Editing a nanobody against a LytTR family regulator

The target was a LytTR family transcriptional regulator from Cytophagales, possibly a single domain of the full protein. The site was a patch of strands bordered by helices and loops, with both hydrophobic and charged side chains. The binder was a 122-residue nanobody.

Target sequence: MSTASTASSARANAEELQNLRLYQREVGQQSFPVANLVFLQSETNYTWLYWQDGKRMLMPRTLKFYEPKLPKQHFFRLHRNCVVNARYIVAIEREQGGIFVVLTTGERLAISRRRWTAVKQFIHQYKLSMAN

Starting nanobody: QVQLVESGGGLVQAGGSLRLSCAASGLTSSIRAMGWFRQAPGKEREFVAAIFGGDYIYYADSVKGRFTISRDNSKNTQYLQMNSLKPEDTAVYYCAAATGIVDRDSDSWDYWGQGTQVTVSS

Co-folded model of the target and the binder:
């Protein structure tokens, strides 16, 4: 049953709450602080991981593989192709071309109109959790 | 707690320039955004310009190309250089700061200065 396997993976990642273990063919397994992960962007069956230092990594797993491994208090799905670390969001922009989150690193990530209500609710709750 | 103090307002002829300053003090390391709003008589407070996350700068369309926002982190001070001023720019200008996520709605900003009057005569 896939839910049991997913639960085991989530429990293991909770024990390593600050790190994400990643395997790359040429380098092997390494651990990366989750706090340094800025956002994830799907590309077909692959996922780009964008880091605080400006580097990016293309991983041979889908966004659905990574999302459950990430702390839900900080990571939020903006749309089907993008998960963002709210720690890096500084602003929301509304322009003729759409609605965007602006990141401390300078990126602007689009929010679909269908997702806007959910994003607003997440941002509101995130701001409340950080006020304490 | 963060305190913001504006300076540099005054009376200027149309076409002229002014530079506003906003000095921040207190727990300034928690500030993630700083910006400017303005309020003309009988109007709602409106967004003018802001600096987010170090280097991202955003301007309202009405001031783009005429106003320049900048920051001196060593002094915890931001500046608004206002050039080619028009009578429509007459307003009380407010410095604002935030520790969380902001948008162009003034309600999303946490700390405010007392305001400085800018009057542009024709």
């Amino acid at each position: 049953m896939s839910t049991a396997s997913t639960a085991s993976s989530a429990r293991a990642n909770a024990e390593e709450l600050q790190n994400l273990r990643l395997y790359q063919r040429e380098v092997g397994q390494q651990s990366f602080p989750v706090a340094n992960l800025v956002f994830l962007q799907s590309e077909t069956n692959y996922t780009w991981l964008y880091w605080q230092d400006g580097k990016r990594m293309l991983m041979p797993r889908t966004l659905k593989f990574y999302e459950p491994k990430l702390p839900k208090q900080h990571f939020f799905r903006l749309h089907r192709n993008c998960v963002v670390n709210a720690r890096y969001i500084v602003a929301i922009e509304r322009e003729q071309g759409g609605i965007f989150v602006v990141l401390t690193t300078g990126e602007r990530l689009a929010i679909s109109r269908r997702r806007w209500t959910a994003v607003k609710q997440f941002i509101h709750q995130y701001k409340l959790s950080m006020a304490n | 707690q963060v305190q913001l103090v504006e300076s540099g307002g005054g009376l200027v002829q149309a076409g002229g320039s002014l530079r506003l300053s906003c000095a921040a003090s207190g727990l300034t390391s928690s500030i993630r955004a700083m910006g400017w709003f303005r309020q003309a008589p009988g109007k709602e407070r409106e967004f003018v310009a802001a600096i987010f996350g170090g280097d991202y700068i955003y301007y309202a369309d009405s001031v783009k190309g005429r106003f320049t926002i900048s920051r001196d982190n060593s002094k915890n001070t931001q500046y608004l250089q206002m050039n080619s001023l028009k009578p429509e720019d007459t307003a009380v200008y407010y410095c604002a700061a935030a520790t969380g996520i902001v948008d162009r709605d003034s309600d999303s900003w946490d700390y405010w200065g007392q305001g400085t009057q800018v009057t542009v005569s024709s």

Residues were numbered sequentially along each chain, not by an antibody scheme. All structures and binding effects here were computed, not observed. Each mutant was built on the best design so far, called the template, and compared with it.

The first mutant carried I101R. In the binder's CDR3, Ile101 packed against target Ile89, Ala91, Ile92, Ile123 and Lys127, and its backbone hydrogen-bonded to Lys127. If arginine was introduced here, predicted binding weakened sharply. The mutant could not be placed reliably on the target. A long, charged side chain probably suited this largely hydrophobic pocket poorly.

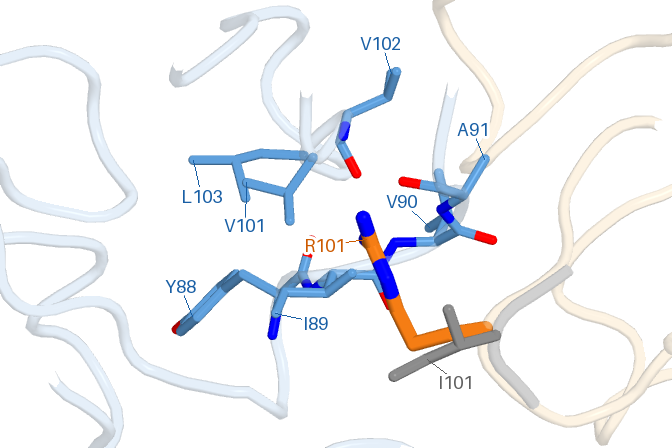
I101R laid onto the template's pose near target Ile89, Val90 and Ala91, with the old side chain gray, the new one orange and target residues blue. These views use one predicted model apiece and draw its polar contacts as dashes; the text counts only contacts that most of the models share.

I101M replaced the same pocket-filling isoleucine with another hydrophobic residue. Carrying it, the binder was probably much weaker than the template. No dependable pose emerged, which suggested that the pocket needed isoleucine's compact, branched shape as well as its hydrophobicity.

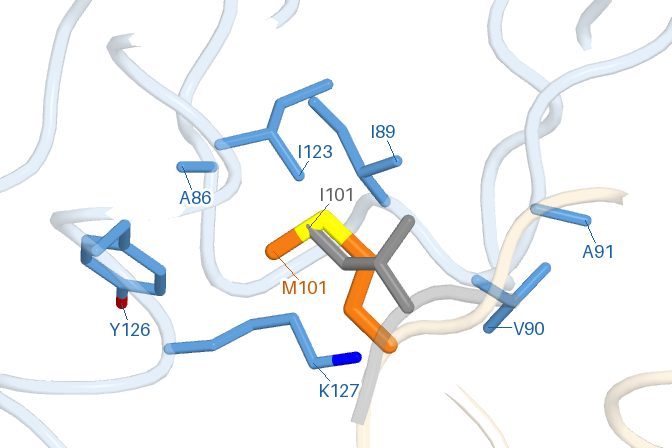
I101M with target Ile89, Ala91, Ile123 and Lys127.

G53L added a side chain in CDR2, where the glycine only grazed target Val90. This variant was about the same as the template in predicted binding. Leu53 packed against target Thr104, but binder Tyr56 lost its hydrogen bond to target Arg108, and binder Val102 its packing on target Ala91. Gain and losses may have cancelled, and the edit was not kept.

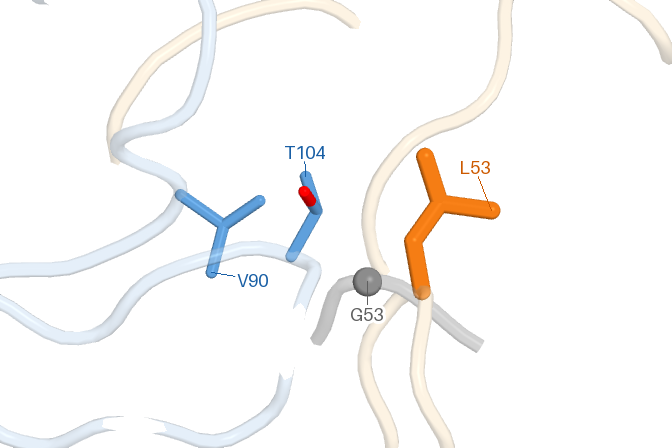
G53L with target Val90 and Thr104.

Y56R changed a CDR2 tyrosine that hydrogen-bonded to target Glu93 and Arg108 and packed against both, as well as target Val102. The modelled complex held about as tightly as the template's. Arg56 kept the packing on Val102 and Arg108, but lost the tyrosine's hydrogen bonds and put two positive charges close together. Packing perhaps mattered more here than those bonds. The template stayed unchanged.

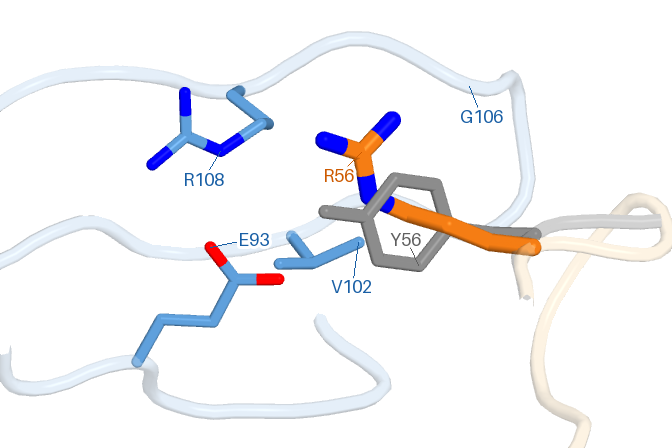
Y56R with target Glu93, Val102 and Arg108.

Y58K/I101L/V102N altered the binder's Tyr58, which rested on target Glu93, its Ile101 in the pocket, and its Val102, which lay against target Ala91 and paired backbone to backbone with target Val90 and Ile92. The combination was likely a major setback. It gave no trustworthy pose. Disturbing two adjacent CDR3 contacts was a plausible cause, though no edit could be singled out.

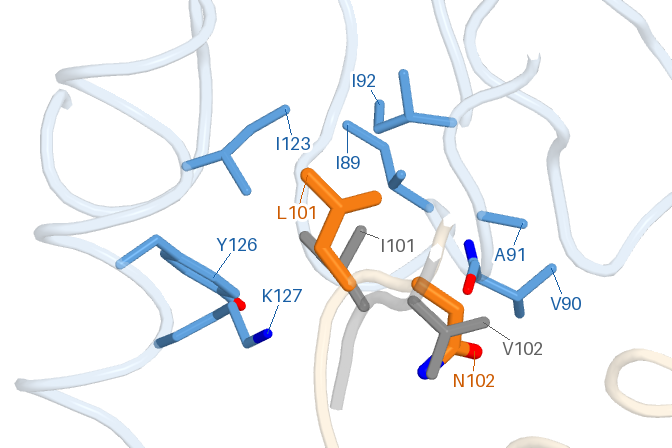
I101L and V102N laid onto the template's pose near target Val90, Ala91, Ile92 and Ile123.

A33S/Y56R/D105G replaced binder Tyr56, beside target Glu93, Val102 and Arg108, together with Ala33 in CDR1 and Asp105 in CDR3, neither of which touched the target consistently. Bearing these substitutions, the binder was predicted to bind more strongly, and it became the template. Ser33 brushed target Val90, Arg56 sat as in the single mutant, and Gly105 made no lasting contact. Elsewhere, binder Tyr58 gained packing on target Val102, and binder Arg104 formed a salt bridge with target Glu93. Removing the neighboring aspartate may have freed Arg104, but the credit could not be divided, and Y56R alone had been neutral.

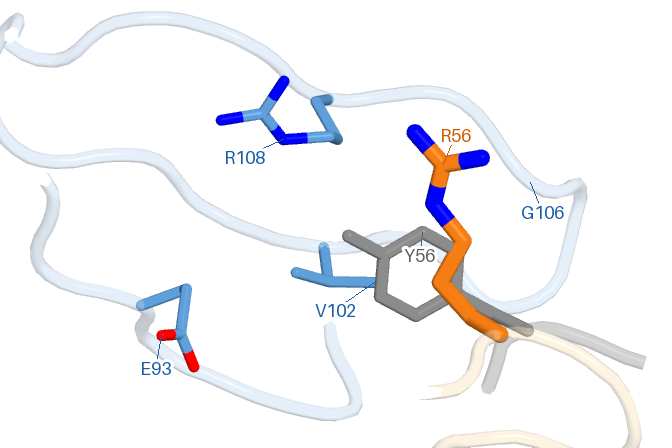
Y56R with target Glu93, Val102, Gly106 and Arg108.

G53T/Y58R/I101F changed the binder's Gly53, lightly touching target Val90 and Thr104, its Tyr58, now against target Glu93 and Val102, and its Ile101 in the pocket. When these were introduced, computed binding fell steeply. The pose was too uncertain to read. Phenylalanine may have been too bulky for the pocket, although either CDR2 edit could have contributed.

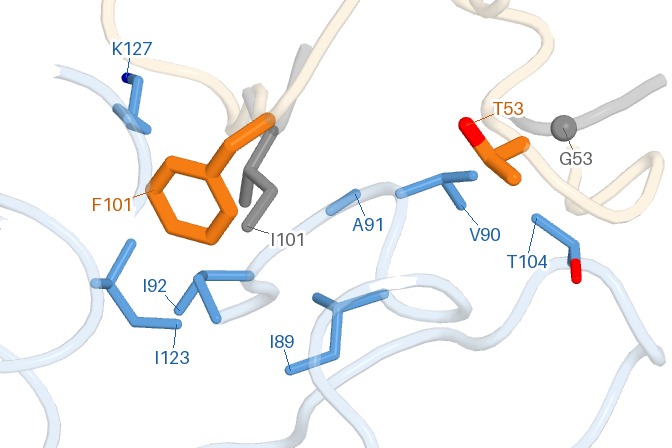
I101F and G53T laid onto the template's pose near target Ile89, Ala91, Thr104 and Ile123.

S108Y enlarged a CDR3 serine that just reached target Lys127. Carrying it, the binder was probably weaker than the template. The tyrosine made no more of Lys127 than the serine had, while binder Tyr58 lost its packing on target Val102. The added bulk may have shifted the binder without giving anything back.

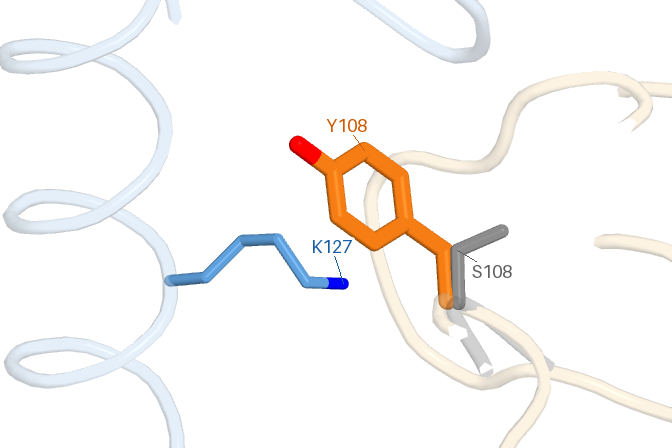
S108Y with target Lys127.

I101D put an acid in place of the binder's isoleucine among target Ile89, Ala91, Ile123 and Lys127. This variant was a far weaker predicted binder than the template. It had no reliable pose. Despite the nearby lysine, burying a carboxylate was presumably costly, and aspartate could not reproduce isoleucine's fit.

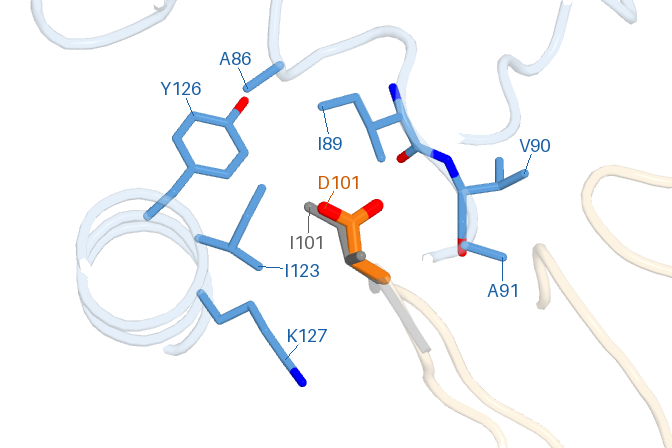
I101D laid onto the template's pose near target Ile89, Ile123 and Lys127.

R32D/I101T/R104G replaced the binder's Arg32, a CDR1 residue hydrogen-bonded to the backbone of target Arg87, its Ile101 in the pocket, and its Arg104, salt-bridged to target Glu93. The complex was expected to hold far less tightly than the template's. No convincing pose was found. Threonine was branched like isoleucine but smaller and polar, and with both arginines also gone, the causes could not be separated.

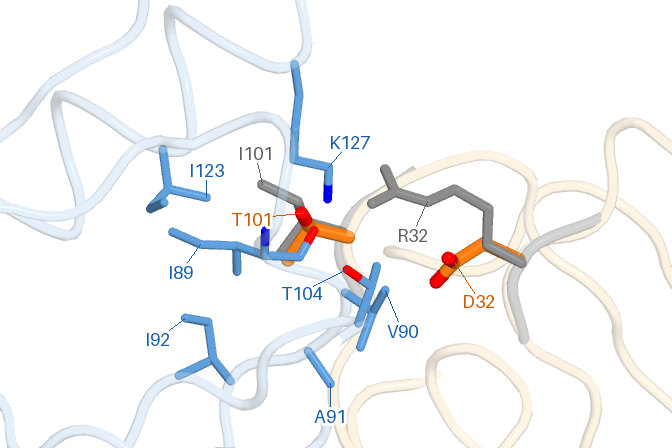
I101T and R32D laid onto the template's pose near target Ile89, Val90, Ala91 and Ile123.

S108L put a hydrophobic residue at the binder's serine on the fringe of target Lys127. It was likely a setback. Leu108 packed against Lys127 and hydrogen-bonded to it through the backbone, and binder Asp110 gained a salt bridge to the same lysine. However, binder Ile101 stopped packing on Lys127, and binder Tyr58 again came off target Val102. The new contacts at the edge seemed to come at the expense of more useful ones.

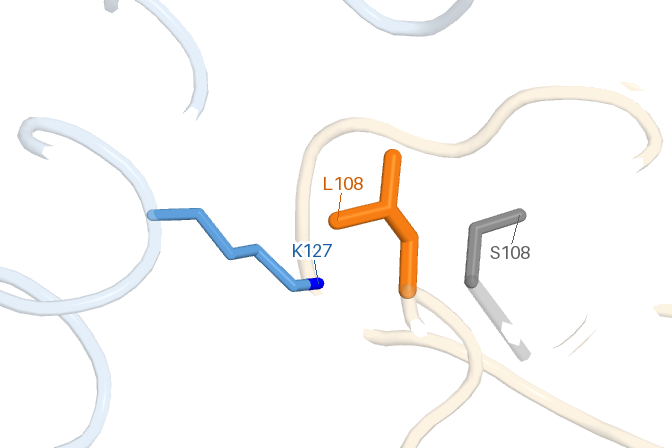
S108L with target Lys127.

G53L was tried on the template containing A33S/Y56R/D105G, where the glycine skimmed target Val90 and Thr104. Bearing the leucine, the binder was predicted to bind more strongly, and the edit was carried forward. Leu53 again packed against Thr104, this time without the earlier losses, and binder Tyr58 gained a hydrogen bond to target Glu95. The edit's value evidently depended on its background, perhaps because Tyr56 and its bond to target Arg108 were no longer there to be disturbed.

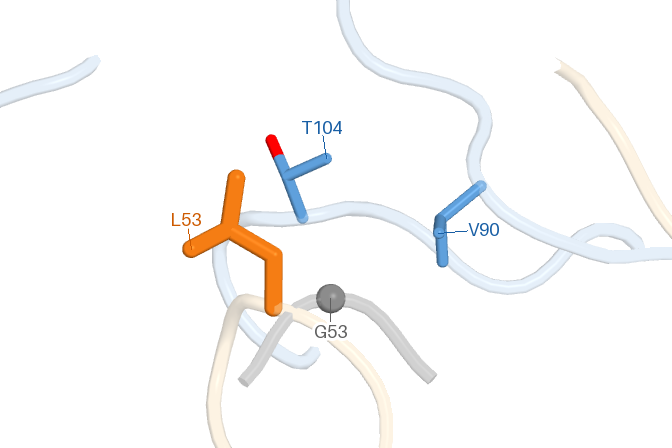
G53L with target Val90 and Thr104.

L53R/G54N/R56Y reworked CDR2. Binder Leu53 packed on target Thr104, and Gly54 made a backbone-to-backbone hydrogen bond with that threonine. Arg56 lay against target Val102 and Arg108 and hydrogen-bonded to the backbone of target Gly106. With these edits introduced, predicted binding weakened greatly. The pose was unreliable. Tyrosine at 56 had been tolerated earlier, so suspicion fell on the other two edits, without proof.

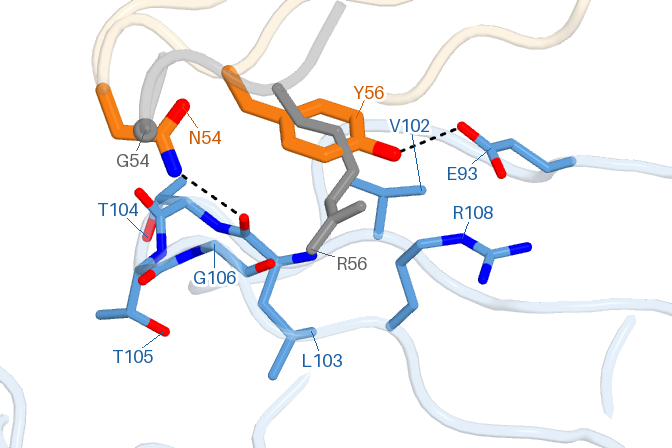
R56Y and G54N with target Val102, Thr104, Gly106 and Arg108.

G54Y changed only the binder glycine whose backbone bonded to target Thr104. Carrying it, the binder was probably much weaker than the template. Tyr54 packed on target Thr104 and Thr105, and binder Arg56 gained a salt bridge to target Glu93. But the backbone bond to Thr104 disappeared, Arg56 released target Gly106, and binder Tyr58 lost its hold on target Glu95 and Val102. A side chain here seemed to unseat the loop.

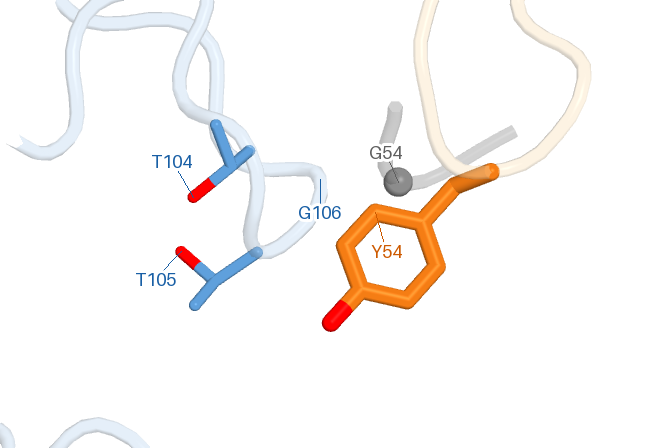
G54Y with target Thr104, Thr105 and Gly106.

F52Y added a hydroxyl to the CDR2 phenylalanine lying on target Val90 and Ala91. This variant was a stronger predicted binder than the template and replaced it. Tyr52 kept both contacts and also packed against and hydrogen-bonded to target Glu93, while binder Ile101 gained packing on target Tyr126. Tyrosine plausibly suited a spot where hydrophobic surface met an acid.

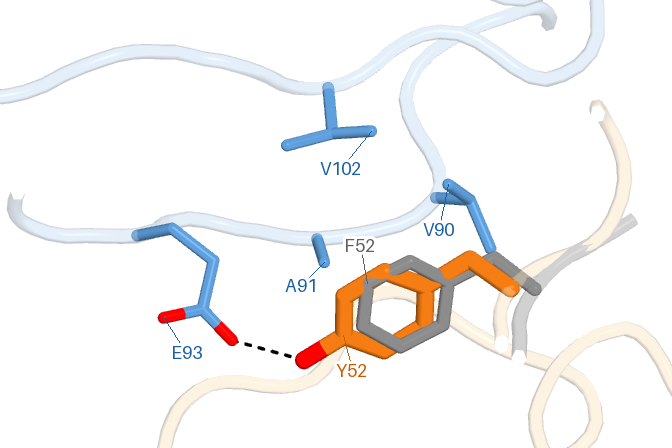
F52Y with target Val90, Ala91, Glu93 and Val102.

S33D placed a charge in CDR1, where the serine lightly touched target Val90. The modelled complex held far less tightly than the template's. No credible pose remained. So faint a contact did not explain the size of the effect, though a carboxylate beside valine may have been hard to keep hydrated.

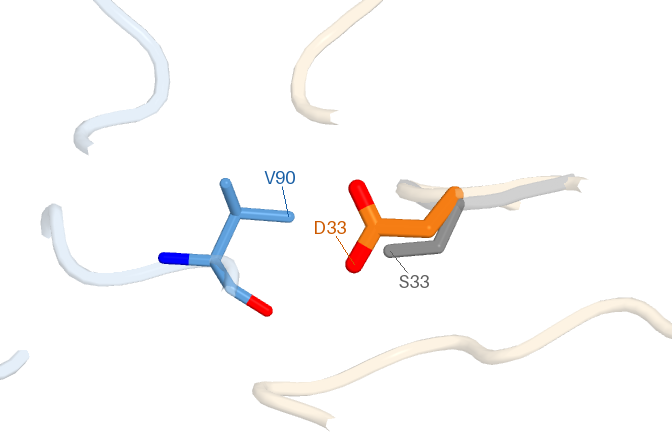
S33D laid onto the template's pose near target Val90.

G54A added just a methyl group to the binder glycine bonded to the backbone of target Thr104. It was likely a setback, though a milder one than G54Y. Ala54 made no persistent contact with the target. Since both small and large side chains lost the backbone bond, the loop probably needed glycine's flexibility or the close approach it allowed.

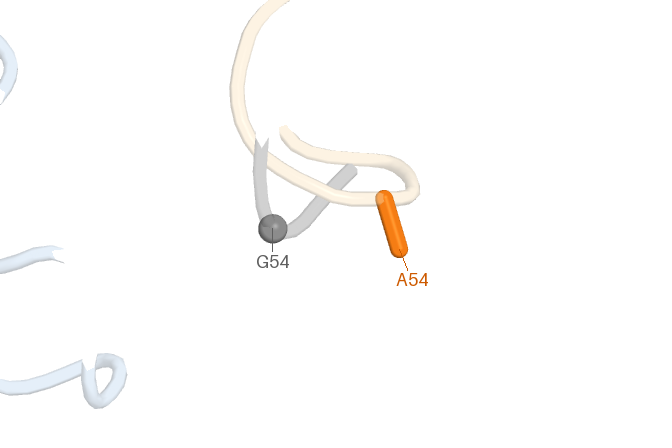
G54A, with the template laid onto the mutant's pose and no target residue near enough to draw.

The best design overall carried A33S/F52Y/G53L/Y56R/D105G. It was predicted to bind far better than the starting nanobody, with a confidently modelled interface.

Final nanobody: QVQLVESGGGLVQAGGSLRLSCAASGLTSSIRSMGWFRQAPGKEREFVAAIYLGDRIYYADSVKGRFTISRDNSKNTQYLQMNSLKPEDTAVYYCAAATGIVDRGSDSWDYWGQGTQVTVSS

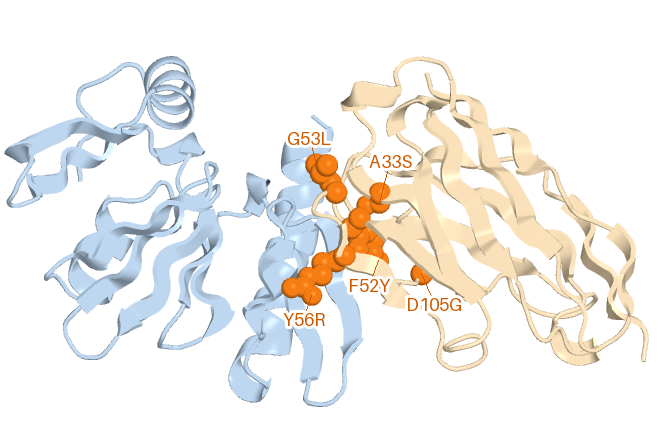
The final complex, with the target pale blue, the binder pale orange and the changed side chains as orange spheres.

The predictions favored a CDR3 with isoleucine at 101, packed against target Ile89, Ile123 and Tyr126, and a backbone at Val102 paired with target Val90 and Ile92. In CDR2, they favored tyrosine at 52, spanning target Val90, Ala91 and Glu93, leucine at 53 against target Thr104 in the later background, and glycine at 54 to bond with that threonine's backbone. Position 56 accepted tyrosine or arginine over target Val102 and Arg108. Binder Tyr58 against target Glu93, Glu95 and Val102, binder Arg104 paired with Glu93, and binder Arg32 bonded to the backbone of target Arg87 and Ile89 completed the interface, although none was edited alone.

The predictions argued against replacing binder Ile101, even with methionine, and against a side chain at 54, an acid at 33 or bulk at 108. Added contacts tended to help only when the existing packing and backbone bonds survived.